Reshaping a minibinder against a predicted transcriptional regulator

A helical phenylalanine, ringed by side chains from the starting binder, is the landmark of this site. It belongs to the target, a predicted transcriptional regulator from Eubacteriales, whose sequence here may cover just one domain. Every structure and binding outcome below comes from computation, not experiment.

Target sequence: MEELLLSESEYKLMNIIWDNAPIESGKLVKLCEANLTWKKSTTYTMLKRLCTKNIVTNKDSVVEYVIPREKVQKVESKHLIDRSFGGSLPAFVSAFLGGSKITEGEADELIELIEKYKNNNER

Starting binder, 78 residues: SELERDFQRLRRKILKLYVAVESGLEFSLEEYKEMVREILRVANKMEKKLEEYSPERQRKIIAAKAFFESFLSFLENN

Co-folded model of the target and the binder:
């Protein structure tokens, strides 16, 4: 999860890769030069970092993404919520419940939610 | 009984969001927004009859509305 929190530069490169992959690495360099004003060396350095993180592959000079845009966006959303509300949401919920127990019906609904969404992590 | 059903519905919607945030499951930003909107829809309905609730529940309804309006505003600015 933490590796999928992209820097601004990584995100800029990934937007080009997500929109254009599979793409030859030399063509990717030209797109980054045209759209981001990046030197070739910058593009290859950033591409190597993403490969090391297993976010993209560069095989036989063909660049492909491993991690789809939706997955990165979901990780980013979770991080934003945790940073801004991670301590305040639990405190609010604790105060709202006031020590009352979760009912059997409530527990069943929460288990069903977990089961419904557990497969989202397989991507 | 309508008051009790609505209060229990508010409680369930808040718990759903709490588990979604705390469980490690990955939800899209729009999924989080919709969970918060559901909480606010119930809280706004209850606010129309606020004086019929006990003082303790009145405070909880007002607090929930204020907290989750802030939550939604944060999510919408991203």
């Amino acid at each position: 999860m933490e590796e999928l929190l992209l820097s601004e530069s990584e995100y800029k490169l990934m937007n080009i890769i997500w929109d254009n992959a599979p793409i030859e690495s030399g063509k990717l360099v030209k797109l980054c030069e045209a759209n981001l004003t990046w030197k070739k060396s910058t593009t290859y350095t950033m591409l190597k970092r993403l490969c090391t993180k297993n976010i993209v592959t560069n095989k036989d000079s063909v660049v492909e993404y491993v991690i789809p845009r939706e997955k990165v966006q979901k990780v980013e959303s979770k991080h934003l919520i945790d940073r801004s509300f991670g301590g305040s949401l639990p405190a609010f919920v604790s105060a709202f419940l006031g020590g009352s127990k979760i009912t059997e019906g409530e527990a069943d609904e929460l288990i069903e939610l977990i089961e419904k969404y557990k497969n989202n992590n397989e991507r | 009984s309508e008051l009790e059903r609505d209060f229990q519905r508010l409680r369930r919607k808040i718990l759903k969001l709490y588990v979604a945030v705390e469980s490690g499951l990955e939800f899209s930003l729009e999924e989080y927004k919709e969970m918060v909107r559901e909480i606010l829809r119930v809280a706004n309905k209850m606010e129309k009859k606020l004086e019929e609730y006990s003082p303790e529940r009145q405070r909880k309804i007002i607090a929930a509305k204020a907290f989750f309006e802030s939550f939604l505003s944060f999510l919408e600015n991203n």

That phenylalanine is the target's Phe96. The binder meets it and the surrounding surface mainly with its first and third helices and the loop after the first. Every replacement is made in the binder, and each mutant is compared with the baseline, the best design up to that point.

Arg11→His appears detrimental to predicted binding. In the first helix, Arg11 lies against the target's Phe96 and Leu97, hydrogen bonds to its Ser100 and Lys101 backbone, and forms a salt bridge with its Glu106. The mutant cannot be placed reliably; histidine, shorter and mostly uncharged, probably cannot span this network.

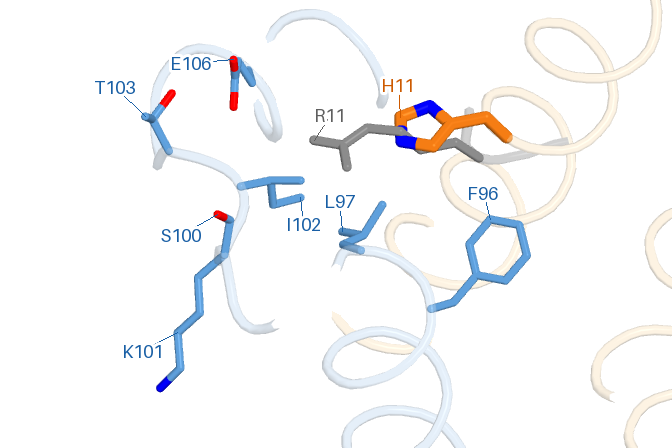
Arg11→His near target Phe96, Ser100, Lys101 and Glu106, with the old side chain gray, the new one orange and target residues blue. In every panel, a dashed line is a polar contact in that particular model; a bond that most other predictions lack is treated as absent in the text.

For Tyr18→Leu/Ser28→Met, the prediction is an improvement. Leu18, in the first helix, keeps tyrosine's contacts with the target's Leu89, Pro90 and Val93, so this greasy patch seems not to need a ring. In the loop, Met28 adds the target's Gln73 to serine's contact with Lys74. Neither replacement can be credited alone, and both enter the baseline.

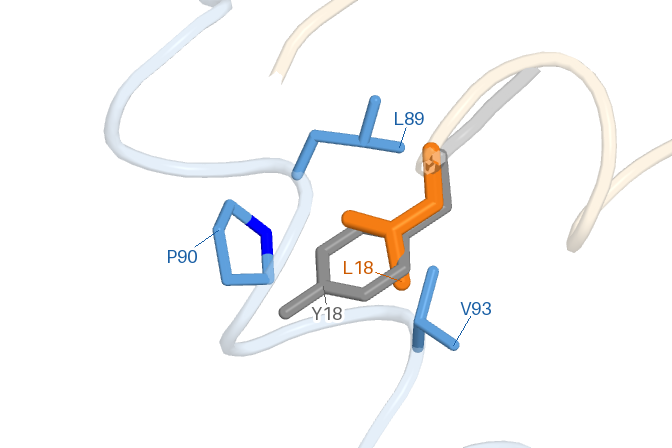
Tyr18→Leu beside target Leu89, Pro90 and Val93.

Given Tyr32→Trp, the mutant is expected to fall short of the baseline. From the second helix, Tyr32 touches the target's Ser77 and Ile81, whereas tryptophan keeps only Ile81. Binder Glu26 also loses its salt bridge to the target's Lys71, suggesting that the larger ring disturbs the neighboring loop.

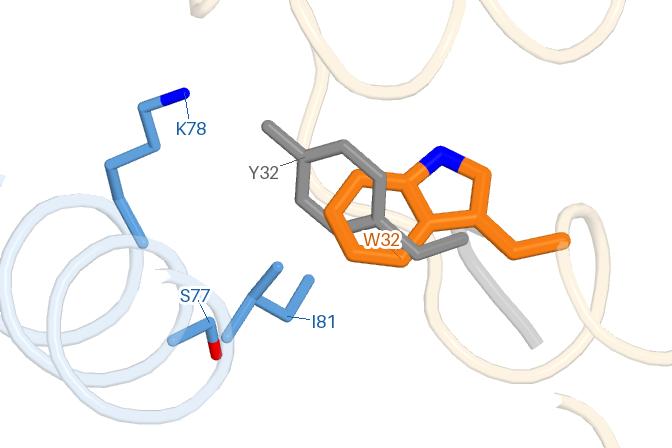
Tyr32→Trp beside target Ser77, Lys78 and Ile81.

Leu15→Ile/Glu26→Pro appears to weaken modelled binding. Leu15, in the first helix, rests on the target's Ile102, Glu106 and Leu110, while Glu26 pairs with its Lys71 and touches Lys74. The mutant's placement is uncertain. Isoleucine branches closer to the backbone, and proline removes a charge and constrains the loop, so either could be responsible.

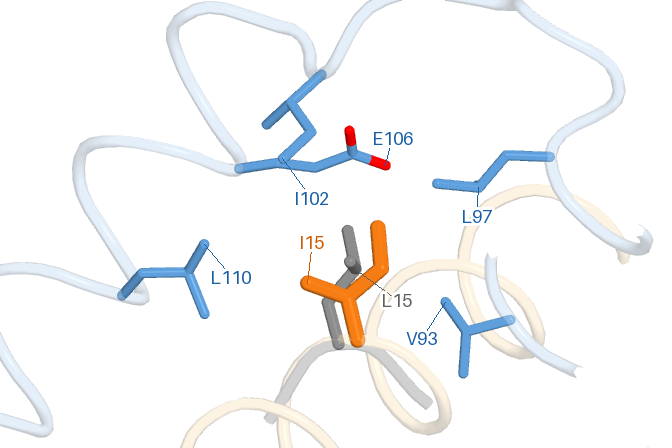
Leu15→Ile near target Ile102, Glu106 and Leu110.

Val19→Asp/Glu26→Trp amounts to a large predicted setback. Val19 faces the target's Leu110, Leu113 and Ile114 from the first helix, an unwelcoming place for a carboxylate. Tryptophan, meanwhile, cannot supply Glu26's salt bridge. No dependable binding arrangement emerges, and the two effects cannot be separated.

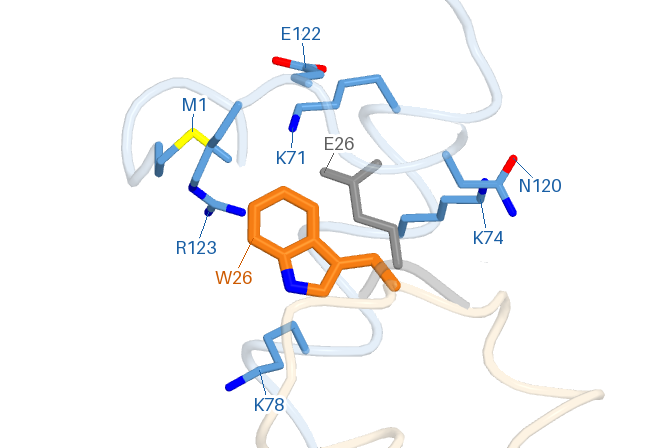
Glu26→Trp near target Lys71, Lys74 and Lys78, with the mutant laid onto the earlier design's pose.

With Ile14→Met, binding is expected to be weaker than the baseline's. Ile14, in the first helix, sits against the target's Val93 and Phe96; methionine keeps both and also reaches Phe92. The contacts do not explain the loss, though a flexible chain may cost more to hold in place.

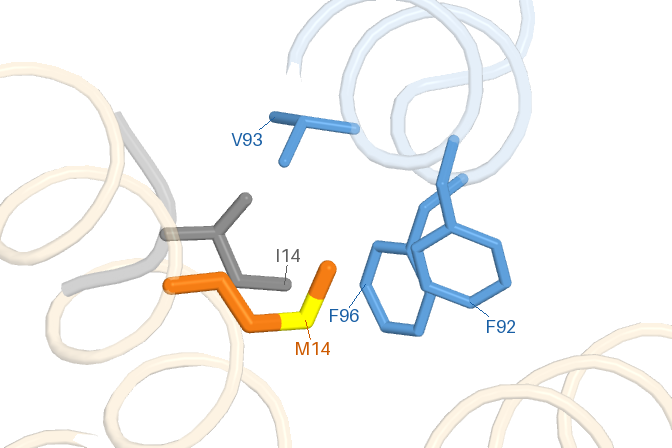
Ile14→Met beside target Phe92, Val93 and Phe96.

Leu25→Lys appears inconsequential for predicted binding. In the loop, leucine touches the target's Ile114 and Tyr117, while lysine retains only Tyr117. Elsewhere, binder Lys16 gains a salt bridge to the target's Glu109, which may offset the loss. The baseline keeps leucine.

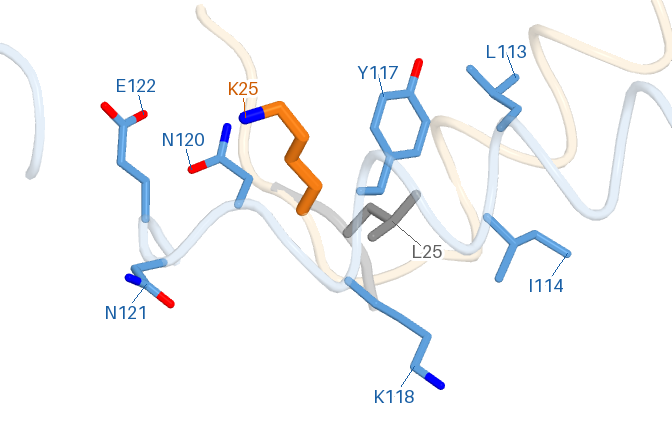
Leu25→Lys near target Ile114, Tyr117 and Lys118.

The computed result for Leu10→Arg/Phe71→Met is a major setback. Leu10, in the first helix, leans on the target's Phe96, and Phe71, in the third, meets its Phe85. The mutant has no trustworthy modelled position. Adding charge to a nonpolar contact and removing an aromatic partner are both plausible causes.

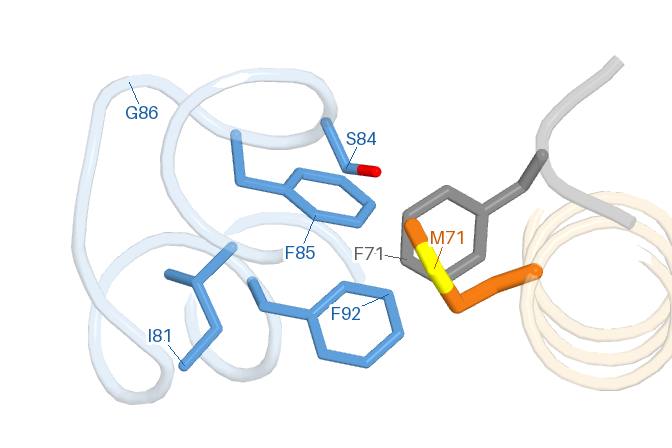
Phe71→Met near target Ile81, Phe85 and Phe92.

Given Arg11→Glu, the mutant is expected to fall far below the baseline. Its position on the target is unresolved, but the chemistry suggests a reason. Glutamate puts negative charge near the target's Glu106 and cannot donate arginine's hydrogen bonds. Histidine, with its milder loss, avoids that charge reversal.

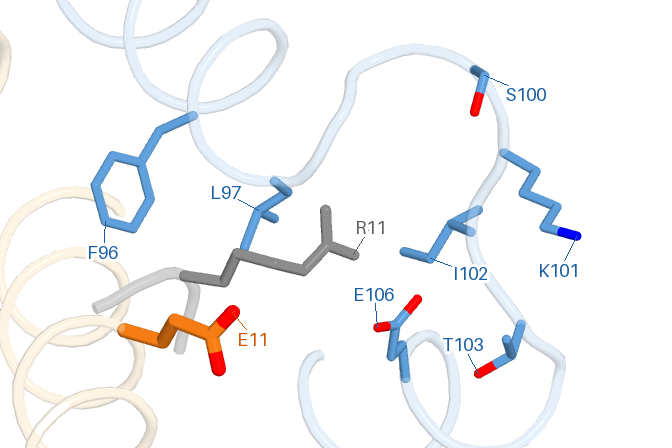
Arg11→Glu near target Ser100, Lys101 and Glu106.

Ile14→Gly appears strongly detrimental to computed binding, and no convincing complex forms in the model. Glycine removes the side chain that covers the target's Val93 and Phe96. It also tends to destabilize helices, so both packing and folding may suffer.

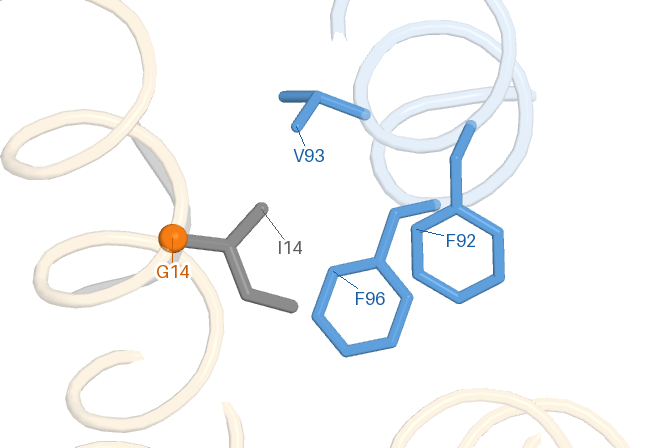
Ile14→Gly beside target Phe92, Val93 and Phe96.

For Ile14→Ala, the prediction is a severe setback, again without a reliable placement. Alanine suits helices well, so glycine's flexibility is unlikely to be the whole story. This position seems to need nonpolar bulk against the target's Val93 and Phe96, with the methionine result suggesting that shape matters too.

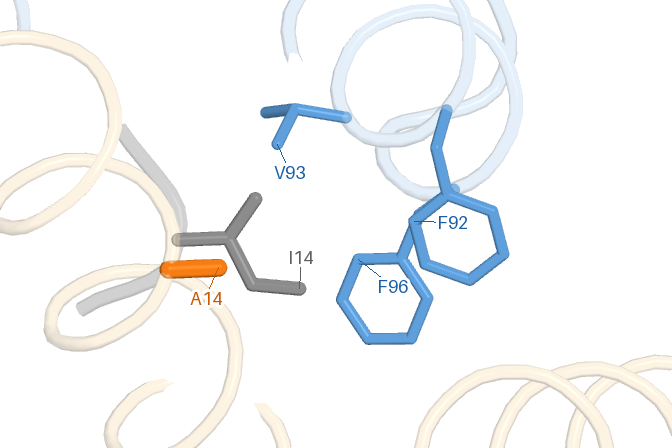
Ile14→Ala beside target Phe92, Val93 and Phe96.

Given Arg11→His, now on the baseline carrying Leu18 and Met28, the mutant is expected to bind less well. This time the contacts can be read: histidine touches the target's Phe96 and Leu97 and hydrogen bonds to its Glu106. The salt bridge and the bonds to Ser100 and Lys101 are gone, supporting the inference that arginine's reach and charge matter.

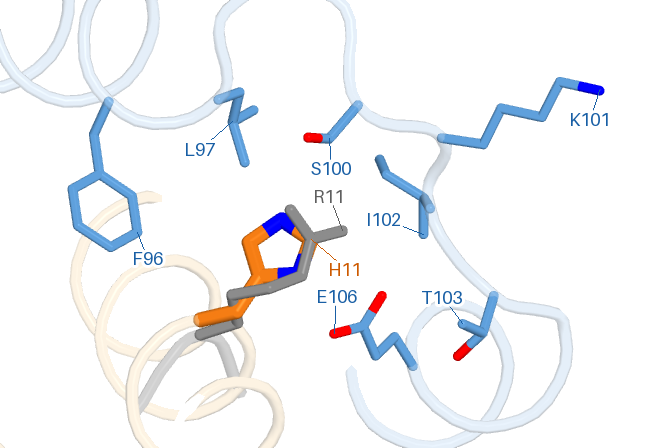
Arg11→His near target Phe96, Leu97 and Glu106.

Ile14→Ala/Met28→Asp appears very damaging to predicted binding, and the model cannot settle on an arrangement. Aspartate replaces the long chain lying along the target's Gln73 and Lys74. Since Ala14 alone already brings a large loss, little can be concluded about Asp28.

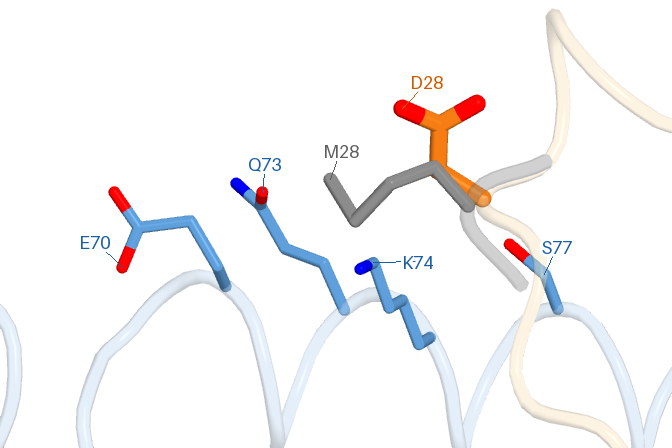
Met28→Asp near target Glu70, Gln73 and Lys74.

In summary, Ala63→Val is a predicted setback. From the third helix, alanine only grazes the target's Phe92, while valine presses against it. Binder Ala64 shifts its contact from the target's Phe92 to Phe96. The added packing does not explain the loss, but valine's branched shape may sit poorly in this helix.

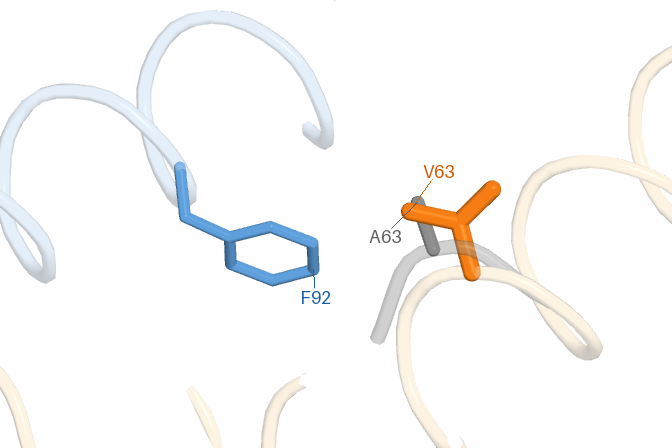
Ala63→Val beside target Phe92.

With Val19→Ala/Ala63→Glu, the mutant is expected to surpass the baseline. Ala19 keeps the target's Leu110 but gives up Leu113 and Ile114, and Glu63 hardly reaches its Phe92. Binder Ser23 now meets the target's Ile114, and binder Glu26 its Val75. The helix may settle differently, but the contacts offer no clear explanation or way to divide the credit. Both replacements are carried forward.

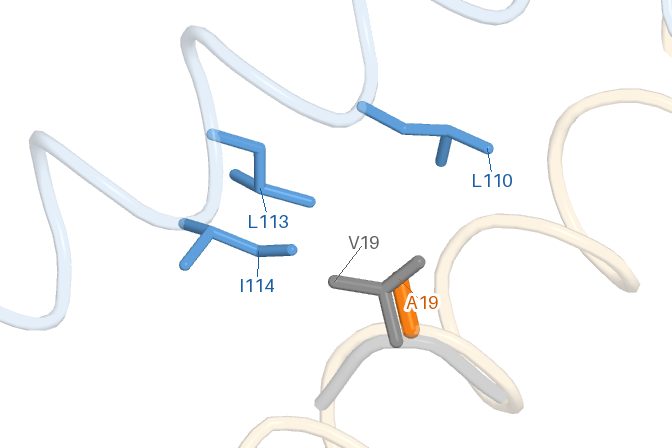
Val19→Ala beside target Leu110, Leu113 and Ile114.

Leu17→Val appears detrimental to modelled binding. Either side chain touches the target's Leu89 from the first helix, but in the mutant, binder Glu26 loses contact with the target's Val75 and Lys78. The shorter, less helix-friendly valine may alter how the helix presents the following loop.

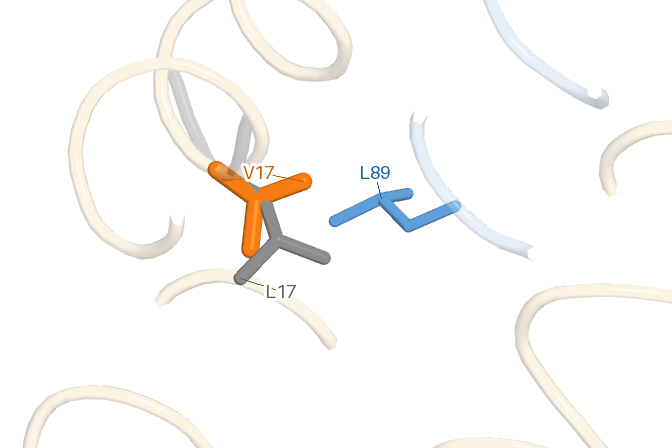
Leu17→Val beside target Leu89.

The computed verdict on Glu26→Gln is a setback. Glutamine still touches the target's Lys74, keeps a backbone hydrogen bond to its Asn121 and picks up Met1, but loses Val75, Lys78 and the salt bridge with Lys71. Because the side chains are similar in size, charge probably matters here. The proline and tryptophan mutants also lack this charge.

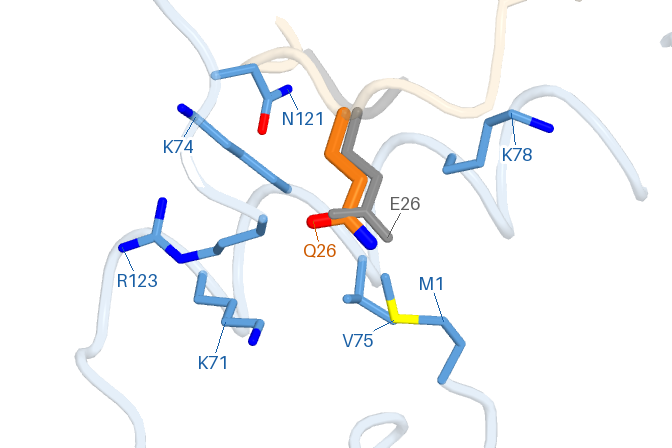
Glu26→Gln near target Lys71, Lys74, Val75 and Lys78.

Given Ala20→Leu, the mutant is expected to bind better than the baseline. Alanine, in the first helix, has no consistent partner, whereas leucine reaches the target's Leu113 and Tyr117. Binder Met35 loses its contact with that tyrosine, but covering this nonpolar surface directly seems worth the exchange. Leu20 is kept.

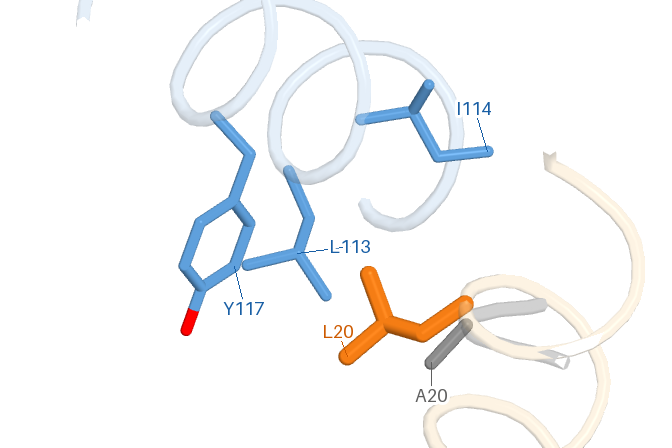
Ala20→Leu beside target Leu113, Ile114 and Tyr117.

The best design overall carries Tyr18→Leu/Val19→Ala/Ala20→Leu/Ser28→Met/Ala63→Glu. It is predicted to bind far better than the starting design, and its interface is modelled with confidence.

Final binder: SELERDFQRLRRKILKLLALVESGLEFMLEEYKEMVREILRVANKMEKKLEEYSPERQRKIIEAKAFFESFLSFLENN

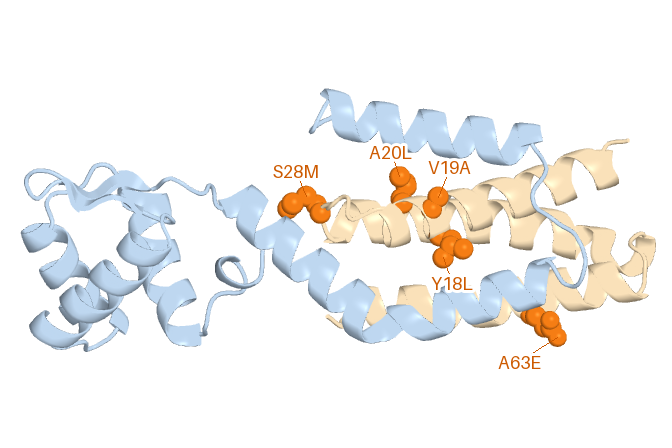
The whole final complex, with the target pale blue, the binder pale orange and side chains that differ from the start as orange spheres.

The predictions favor a broad nonpolar face anchored by well-placed charges. Binder Phe7, Leu10 and Ile14 cover the target's Phe96, with isoleucine preferred over every alternative tried at 14. Binder Leu17 and Leu18 meet the patch around the target's Leu89, and Leu20 reaches its Leu113 and Tyr117. In the third helix, Phe67, Phe68, Phe71 and Phe74 line the surface from the target's Leu80 to Phe92, though none is tested alone. The favored charges are binder Arg11, reaching the target's Ser100, Lys101 backbone and Glu106, and binder Glu26, facing its Lys71. Leu18, Met28, Ala19 and Glu63 are supported only in pairs, while position 25 tolerates lysine.

The predictions argue against shrinking binder position 14, removing the charge at 11 or 26, enlarging Tyr32 to tryptophan, and placing valine at 17 or 63. With less certainty, they also discourage charge at 10 or 19. Extra contact alone is no guarantee, as Met14 and Val63 show: this target appears to want side chains that fit its nonpolar patches while leaving the neighboring interactions in place.